# Side-chain replacements in a minibinder against a DUF2249 protein

The starting design is an 82-residue minibinder that lays its first helix and first strand against a DUF2249 domain-containing protein from Emticicia, or possibly one domain of that protein. Nothing here is measured: every structure and outcome is a computed prediction.

Target sequence: MTTQQVDNILEKLGDTALLDNFTAVLHEGDLLHILYPTFTLLHYETLIEFCAEEELFFYSANNKGSFQLTLLNDPVYDGE

Starting binder: MSKKEKKKEKEEELREVLKALAFLIENEPGISIEDVEIIVKNIGPGEYVVEVRLKGNEMRIDIKEADKFIEKAKELLKRVNQ

Predicted starting complex, target first:
Amino acid sequence: MTTQQVDNILEKLGDTALLDNFTAVLHEGDLLHILYPTFTLLHYETLIEFCAEEELFFYSANNKGSFQLTLLNDPVYDGE
Amino acid sequence: MSKKEKKKEKEEELREVLKALAFLIENEPGISIEDVEIIVKNIGPGEYVVEVRLKGNEMRIDIKEADKFIEKAKELLKRVNQ
């Protein structure tokens, strides 16, 4: 992801509930990480719609009540 | 169906799996959110994988079988609560 793409994504996310309650945003190469202090399955409805409209992909993990979201331009690799 | 229509249908299936999982966690005694690790991967257009670890036991959910998800999760919970 370019910095300009990240800025555009964050602007569009700001129109959703996905940026209402986050701890941190981190841009790492092709990855945009958003961290949240609490678990919520309700964010998945908005996340699914957002990624479908923006042609993005996501990885998400809930662990011990915290929530990590990672946005990507390419599908998540599922090989192990 | 068009690619967009197939993508929307699979998105609805993912939403149903996640709603069922939320309902299970809220209503099953002996489970707290700290016992559950939920990973959702968007592995292609409208293609998703859900991985759930409950007290160290792992289950992978086929989103096309969302109606069977609750029964599989209940079975897993019985094993870990024994």

The binder's first strand pairs with the target strand running from Phe57 to Asn62. Alongside it, the binder's first helix rests on a target helix bearing Leu41, Tyr44 and Ile48. Binder Lys41 and Arg60 form salt bridges with target Asp78.

Each candidate is made from the current lead, the best design so far, and compared with it.

## Isoleucine 33 to phenylalanine

Problem: What happens on changing isoleucine 33 to phenylalanine, in a binder loop?

Solution: Predicted binding is about the same, so the starting design remains the lead. Both side chains rest against target Phe39. Either offers it a nonpolar surface, and the ring finds no additional partner.

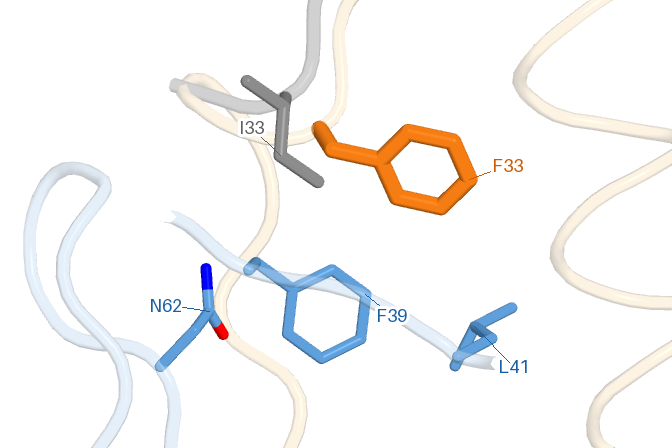
Isoleucine 33 to phenylalanine near target Phe39, Leu41 and Asn62, with the old side chain gray, the new one orange and target residues blue. Throughout, dashed lines are the polar contacts of just the one model drawn; the discussion ignores those that don't recur across predictions.

## Glutamate 34 to aspartate

Problem: Does changing glutamate 34 to aspartate, in the same loop, matter?

Solution: The candidate is predicted to bind much as before and is not kept. The replacement shortens the side chain but preserves its negative charge. Both acids only graze target Lys64, so little seems to depend on their reach.

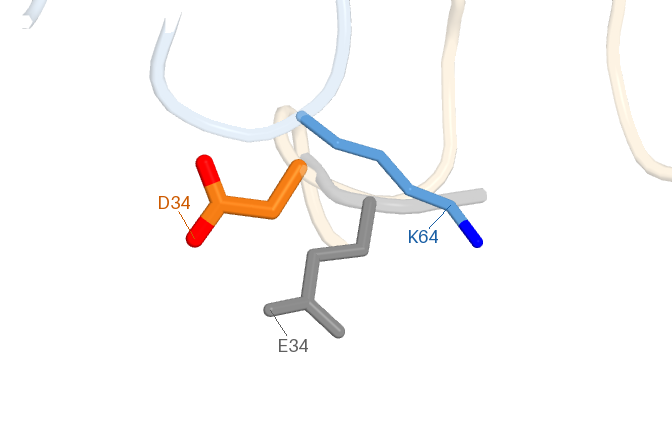
Glutamate 34 to aspartate beside target Lys64.

## Isoleucine 38 to proline, isoleucine 43 to lysine

Problem: How does the binder's first strand respond to changing isoleucine 38 to proline and isoleucine 43 to lysine?

Solution: The pair is predicted to bind far worse and is discarded. No reliable bound arrangement emerges. In the lead, Ile38 touches target Phe39 and pairs its backbone with target Asn62, while Ile43 lies against target Val76 and Asp78. Proline lacks a backbone amide hydrogen and fits strands poorly, making it a plausible cause, though the lysine may contribute.

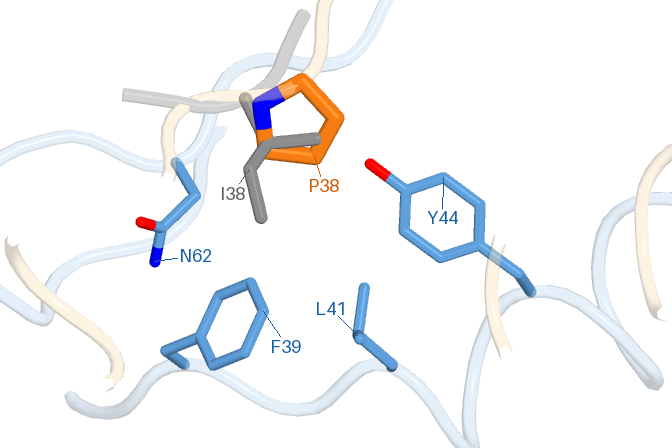
Isoleucine 38 to proline, overlaid on the earlier design's pose, near target Phe39, Leu41, Tyr44 and Asn62.

## Leucine 18 to glutamate, isoleucine 43 to leucine

Problem: What follows from changing leucine 18 to glutamate in the binder's first helix and isoleucine 43 to leucine in its first strand?

Solution: Far worse binding is predicted, and the lead stands. The candidate cannot be placed with confidence. Leu18 normally sits against target Tyr44, where a charged group would probably pay a price for shedding water. Leucine preserves the nonpolar character that Ile43 presents to target Val76, but the two effects cannot be separated.

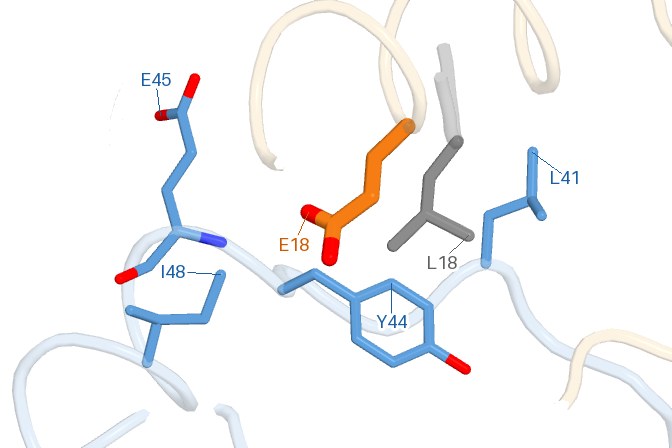
Leucine 18 to glutamate among target Leu41, Tyr44, Glu45 and Ile48.

## Lysine 19 to serine, lysine 41 to arginine

Problem: What about changing lysine 19 to serine in the binder's helix and lysine 41 to arginine in its strand?

Solution: This candidate is predicted to bind far worse and is dropped. Its position on the target becomes uncertain. In the lead, Lys19 has no consistent partner, whereas Lys41 runs along target Tyr59 and Val76 and forms a salt bridge with Asp78. Arginine keeps the charge, but its broader tip may fit poorly. Serine could also destabilize the helix, so neither can be singled out.

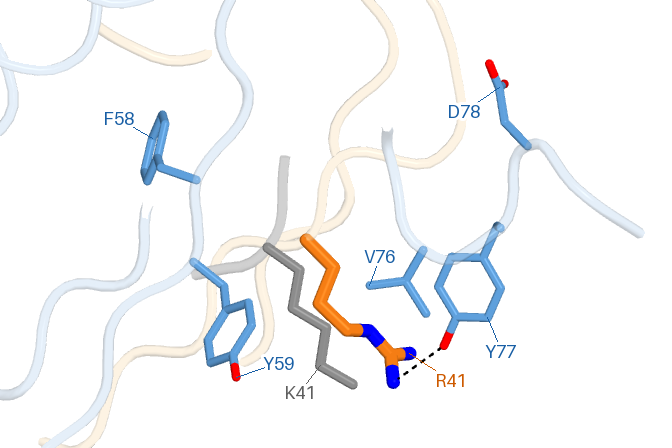
Lysine 41 to arginine near target Tyr59, Val76 and Asp78.

## Asparagine 42 to tyrosine

Problem: What is the effect of changing asparagine 42 to tyrosine, in the binder's first strand?

Solution: The tyrosine version is predicted to bind worse and is set aside. It yields no dependable pose. Asn42 nestles against target Phe57 and Phe58, with backbone hydrogen bonds to target Phe58 and Val76. Aromatic neighbors might welcome another ring, but this one may be too bulky and rigid where the backbones meet.

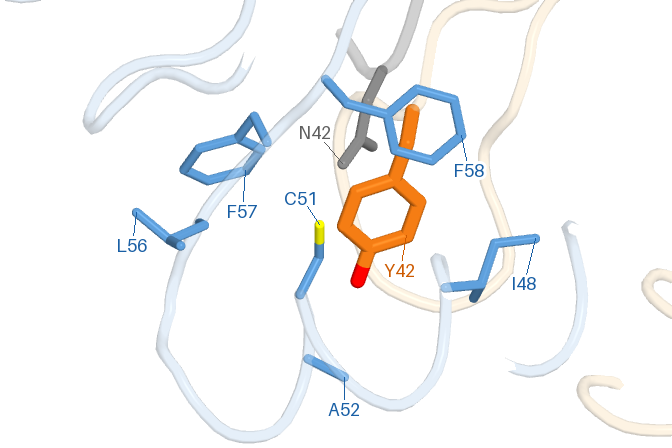
Asparagine 42 to tyrosine near target Cys51, Leu56, Phe57 and Phe58.

## Asparagine 42 to glutamine, isoleucine 43 to threonine

Problem: How does the same strand fare on changing asparagine 42 to glutamine and isoleucine 43 to threonine?

Solution: It is predicted to bind better, and this candidate becomes the current lead. Gln42 preserves the asparagine's contacts and adds a side-chain hydrogen bond to the backbone of target Phe58, plausibly through its longer reach. Thr43 gives up target Val76 but stays against Asp78, offering a polar group while keeping the branched shape that suits strands.

Elsewhere, binder Val49 meets target Asp78, and binder Val40 loses its bond to the side chain of target Ser60. Neither replacement can take the credit alone.

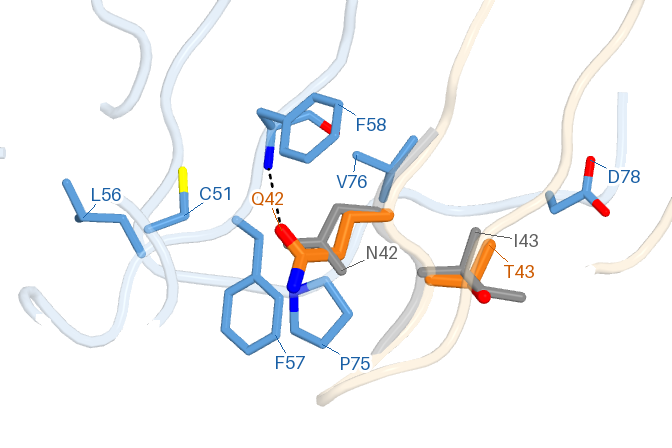
Asparagine 42 to glutamine and isoleucine 43 to threonine near target Phe57, Phe58, Val76 and Asp78.

## Leucine 14 to phenylalanine

Problem: What does changing leucine 14 to phenylalanine do in the binder's first helix?

Solution: The prediction is for worse binding, so leucine stays. Both residues lean on target Ile48, and the contacts alone do not explain the decline. The flat ring may fit between the helices less comfortably.

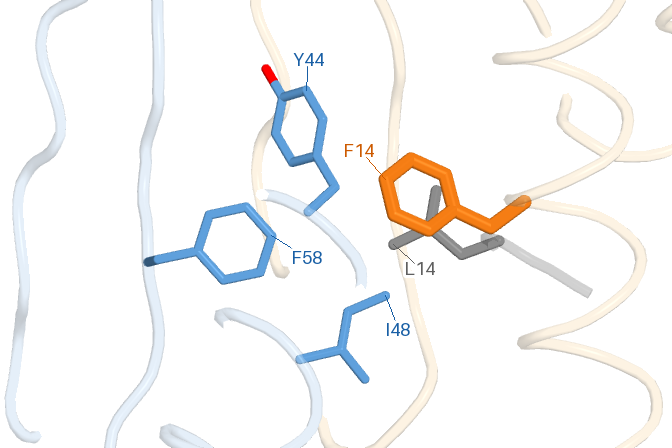
Leucine 14 to phenylalanine near target Tyr44, Ile48 and Phe58.

## Alanine 22 to tyrosine

Problem: Farther along that helix, what comes of changing alanine 22 to tyrosine?

Solution: With tyrosine, the design is predicted to bind better and takes over as the current lead. Ala22 only brushes target Leu41. Tyr22 reaches target Thr40 and Tyr44 and hydrogen-bonds to the backbone of target Phe39. Its ring apparently fills unused space while its hydroxyl finds a polar partner.

The gain comes despite lost contacts between binder Arg15 and target Glu45, binder Val49 and target Asp78, and the binder's Ile38 backbone and the side chain of target Asn62.

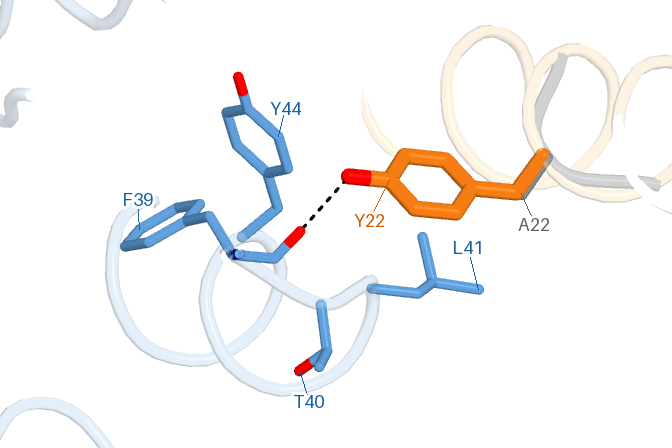
Alanine 22 to tyrosine among target Phe39, Thr40, Leu41 and Tyr44.

## Valine 40 to phenylalanine

Problem: What results from changing valine 40 to phenylalanine, midway along the binder's first strand?

Solution: The candidate is predicted to bind far worse and goes no further. Like valine, Phe40 contacts target Tyr44 and Phe58 and pairs with the backbone of Ser60. Around it, however, binder Val36, Ile39 and Arg15 lose target Asn62, Ala61 and Ile48, respectively.

Binder Glu11 gains target Ala52, and binder Arg15 forms a salt bridge with target Glu49, but these evidently do not compensate. The ring probably crowds a central space and displaces its neighbors.

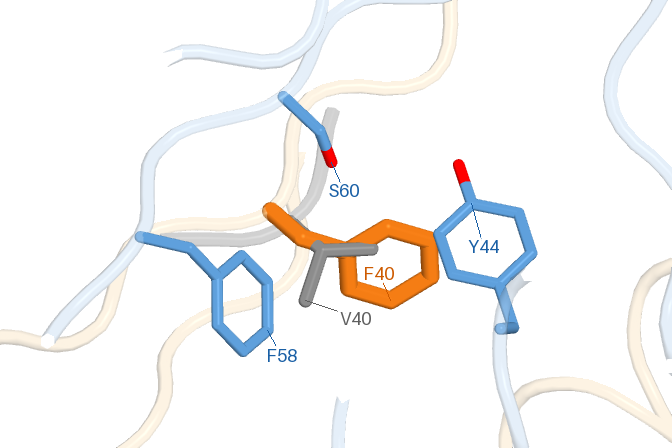
Valine 40 to phenylalanine beside target Tyr44, Phe58 and Ser60.

## Lysine 7 to methionine

Problem: Does changing lysine 7 to methionine, near the start of the binder's helix, make a difference?

Solution: Better binding is predicted, making this the current lead. Lys7 by now only skims target Ala52, and the uncharged Met7 has no lasting target contact. Some distance away, the binder's Ile38 backbone regains its bond to the side chain of target Asn62. The local contacts do not explain the gain, which may be indirect.

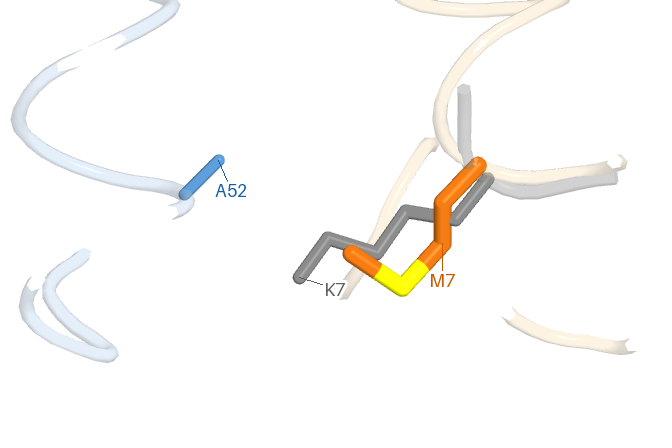
Lysine 7 to methionine near target Ala52.

## Isoleucine 33 to phenylalanine, glutamate 34 to aspartate

Problem: What happens when isoleucine 33 to phenylalanine and glutamate 34 to aspartate are combined in the current lead's loop?

Solution: Together they are predicted to bind worse, and neither is kept. Position 33 only grazes target Asn62 with either side chain. Asp34 brushes target Lys64 and Gly65, where Glu34 has no regular partner. Such faint contacts offer no clear explanation.

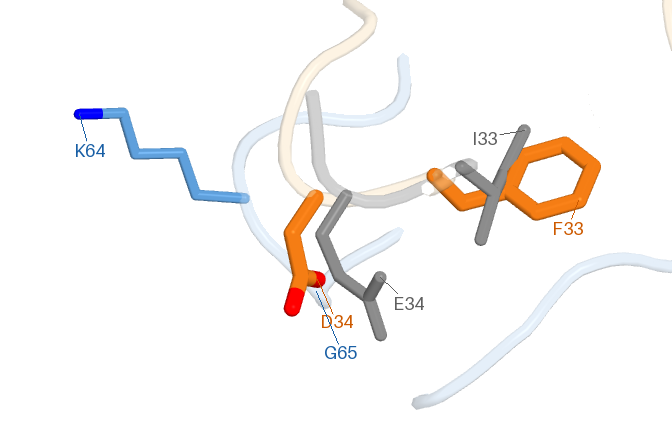
Isoleucine 33 to phenylalanine and glutamate 34 to aspartate near target Lys64 and Gly65.

## Lysine 10 to leucine

Problem: What does changing lysine 10 to leucine do in the binder's first helix?

Solution: Predicted binding hardly moves, and the current lead is retained. Neither residue consistently touches the target, so the new nonpolar surface presumably has nothing there to cover.

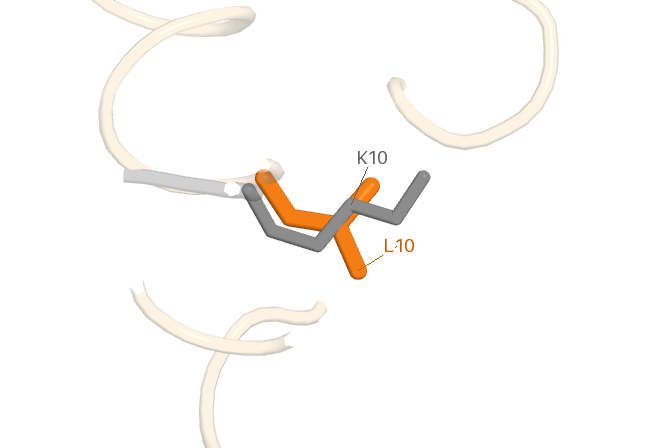
Lysine 10 to leucine, with no target residue close enough to draw.

## Lysine 19 to tryptophan

Problem: How does that helix respond to changing lysine 19 to tryptophan?

Solution: The candidate is predicted to bind worse, so lysine remains. Lys19 now lies against target Leu41, as does Trp19. However, binder Leu14 and Arg15 lose target Ile48, binder Tyr22 loses target Tyr44, and binder Glu11 approaches the like-charged target Glu49.

Binder Leu18 gains target Leu41, and binder Arg15 makes a salt bridge with target Glu45. The pattern suggests that the bulky ring shifts the helix into a less favorable position.

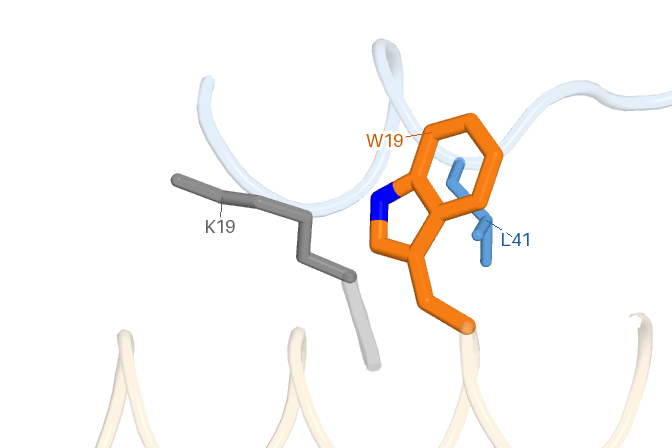
Lysine 19 to tryptophan beside target Leu41.

## Glutamate 12 to arginine, isoleucine 33 to phenylalanine

Problem: What follows from changing glutamate 12 to arginine in the binder's helix and isoleucine 33 to phenylalanine in its loop?

Solution: This pair is predicted to bind worse and is not adopted. Position 12 has no steady target partner with either charge. The Phe33 backbone hydrogen-bonds to the side chain of target Asn62, which Ile33 only grazes, but binder Ile38 loses its equivalent bond.

Binder Arg15 also trades target Ile48 for Glu45, and binder Asp62 nears target Asp78. That possible repulsion may contribute, but neither replacement is isolated here.

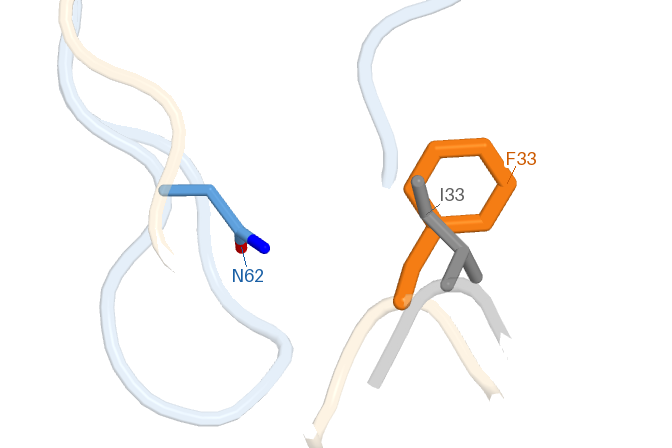
Isoleucine 33 to phenylalanine beside target Asn62.

## Isoleucine 33 to phenylalanine in the current lead

Problem: What does changing isoleucine 33 to phenylalanine do by itself in this loop?

Solution: It is predicted to bind worse, leaving the current lead in place. A glancing contact with target Asn62 again becomes a hydrogen bond from the binder's backbone, which does not explain the decline. The same replacement is neutral in the starting design, so its effect appears to depend on the surrounding design.

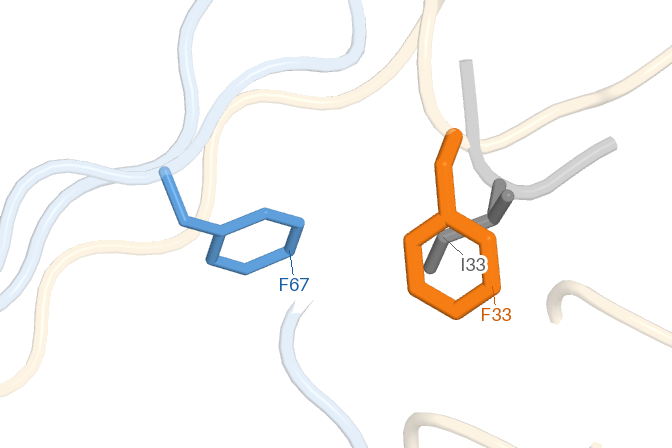
Isoleucine 33 to phenylalanine near target Phe67.

## The resulting design

The best design carries lysine 7 to methionine, alanine 22 to tyrosine, asparagine 42 to glutamine and isoleucine 43 to threonine. It is predicted to bind far better than the starting design, with a confidently modelled interface.

Final binder: MSKKEKMKEKEEELREVLKALYFLIENEPGISIEDVEIIVKQTGPGEYVVEVRLKGNEMRIDIKEADKFIEKAKELLKRVNQ

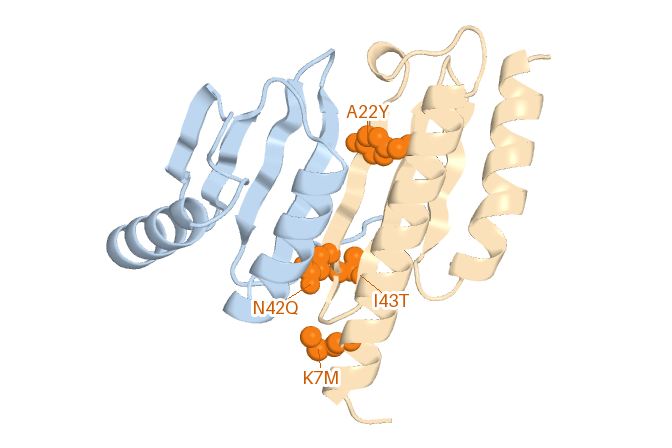
The whole final complex, with the target pale blue, the binder pale orange and side chains that differ from the start as orange spheres.

## What this target wants from a binder

The predictions favor a binder strand that pairs with the target's backbone at Phe58, Ser60 and Asn62. On that strand, they favor isoleucine at 38 and 39, compact valine at 40, and glutamine at 42 together with threonine at 43. Binder Lys41 and Arg60 supply positive charge for target Asp78.

On the binder's helix, they favor leucines at 14 and 18 against target Ile48 and Tyr44, and tyrosine at 22 reaching the backbone of target Phe39. Methionine at 7 is preferred without an evident contact.

They disfavor large rings at binder positions 14, 19, 40 and 42, and at 33 in the improved design. Proline at 38, glutamate at 18 and arginine at 41 also warrant caution, although each is seen only alongside another replacement.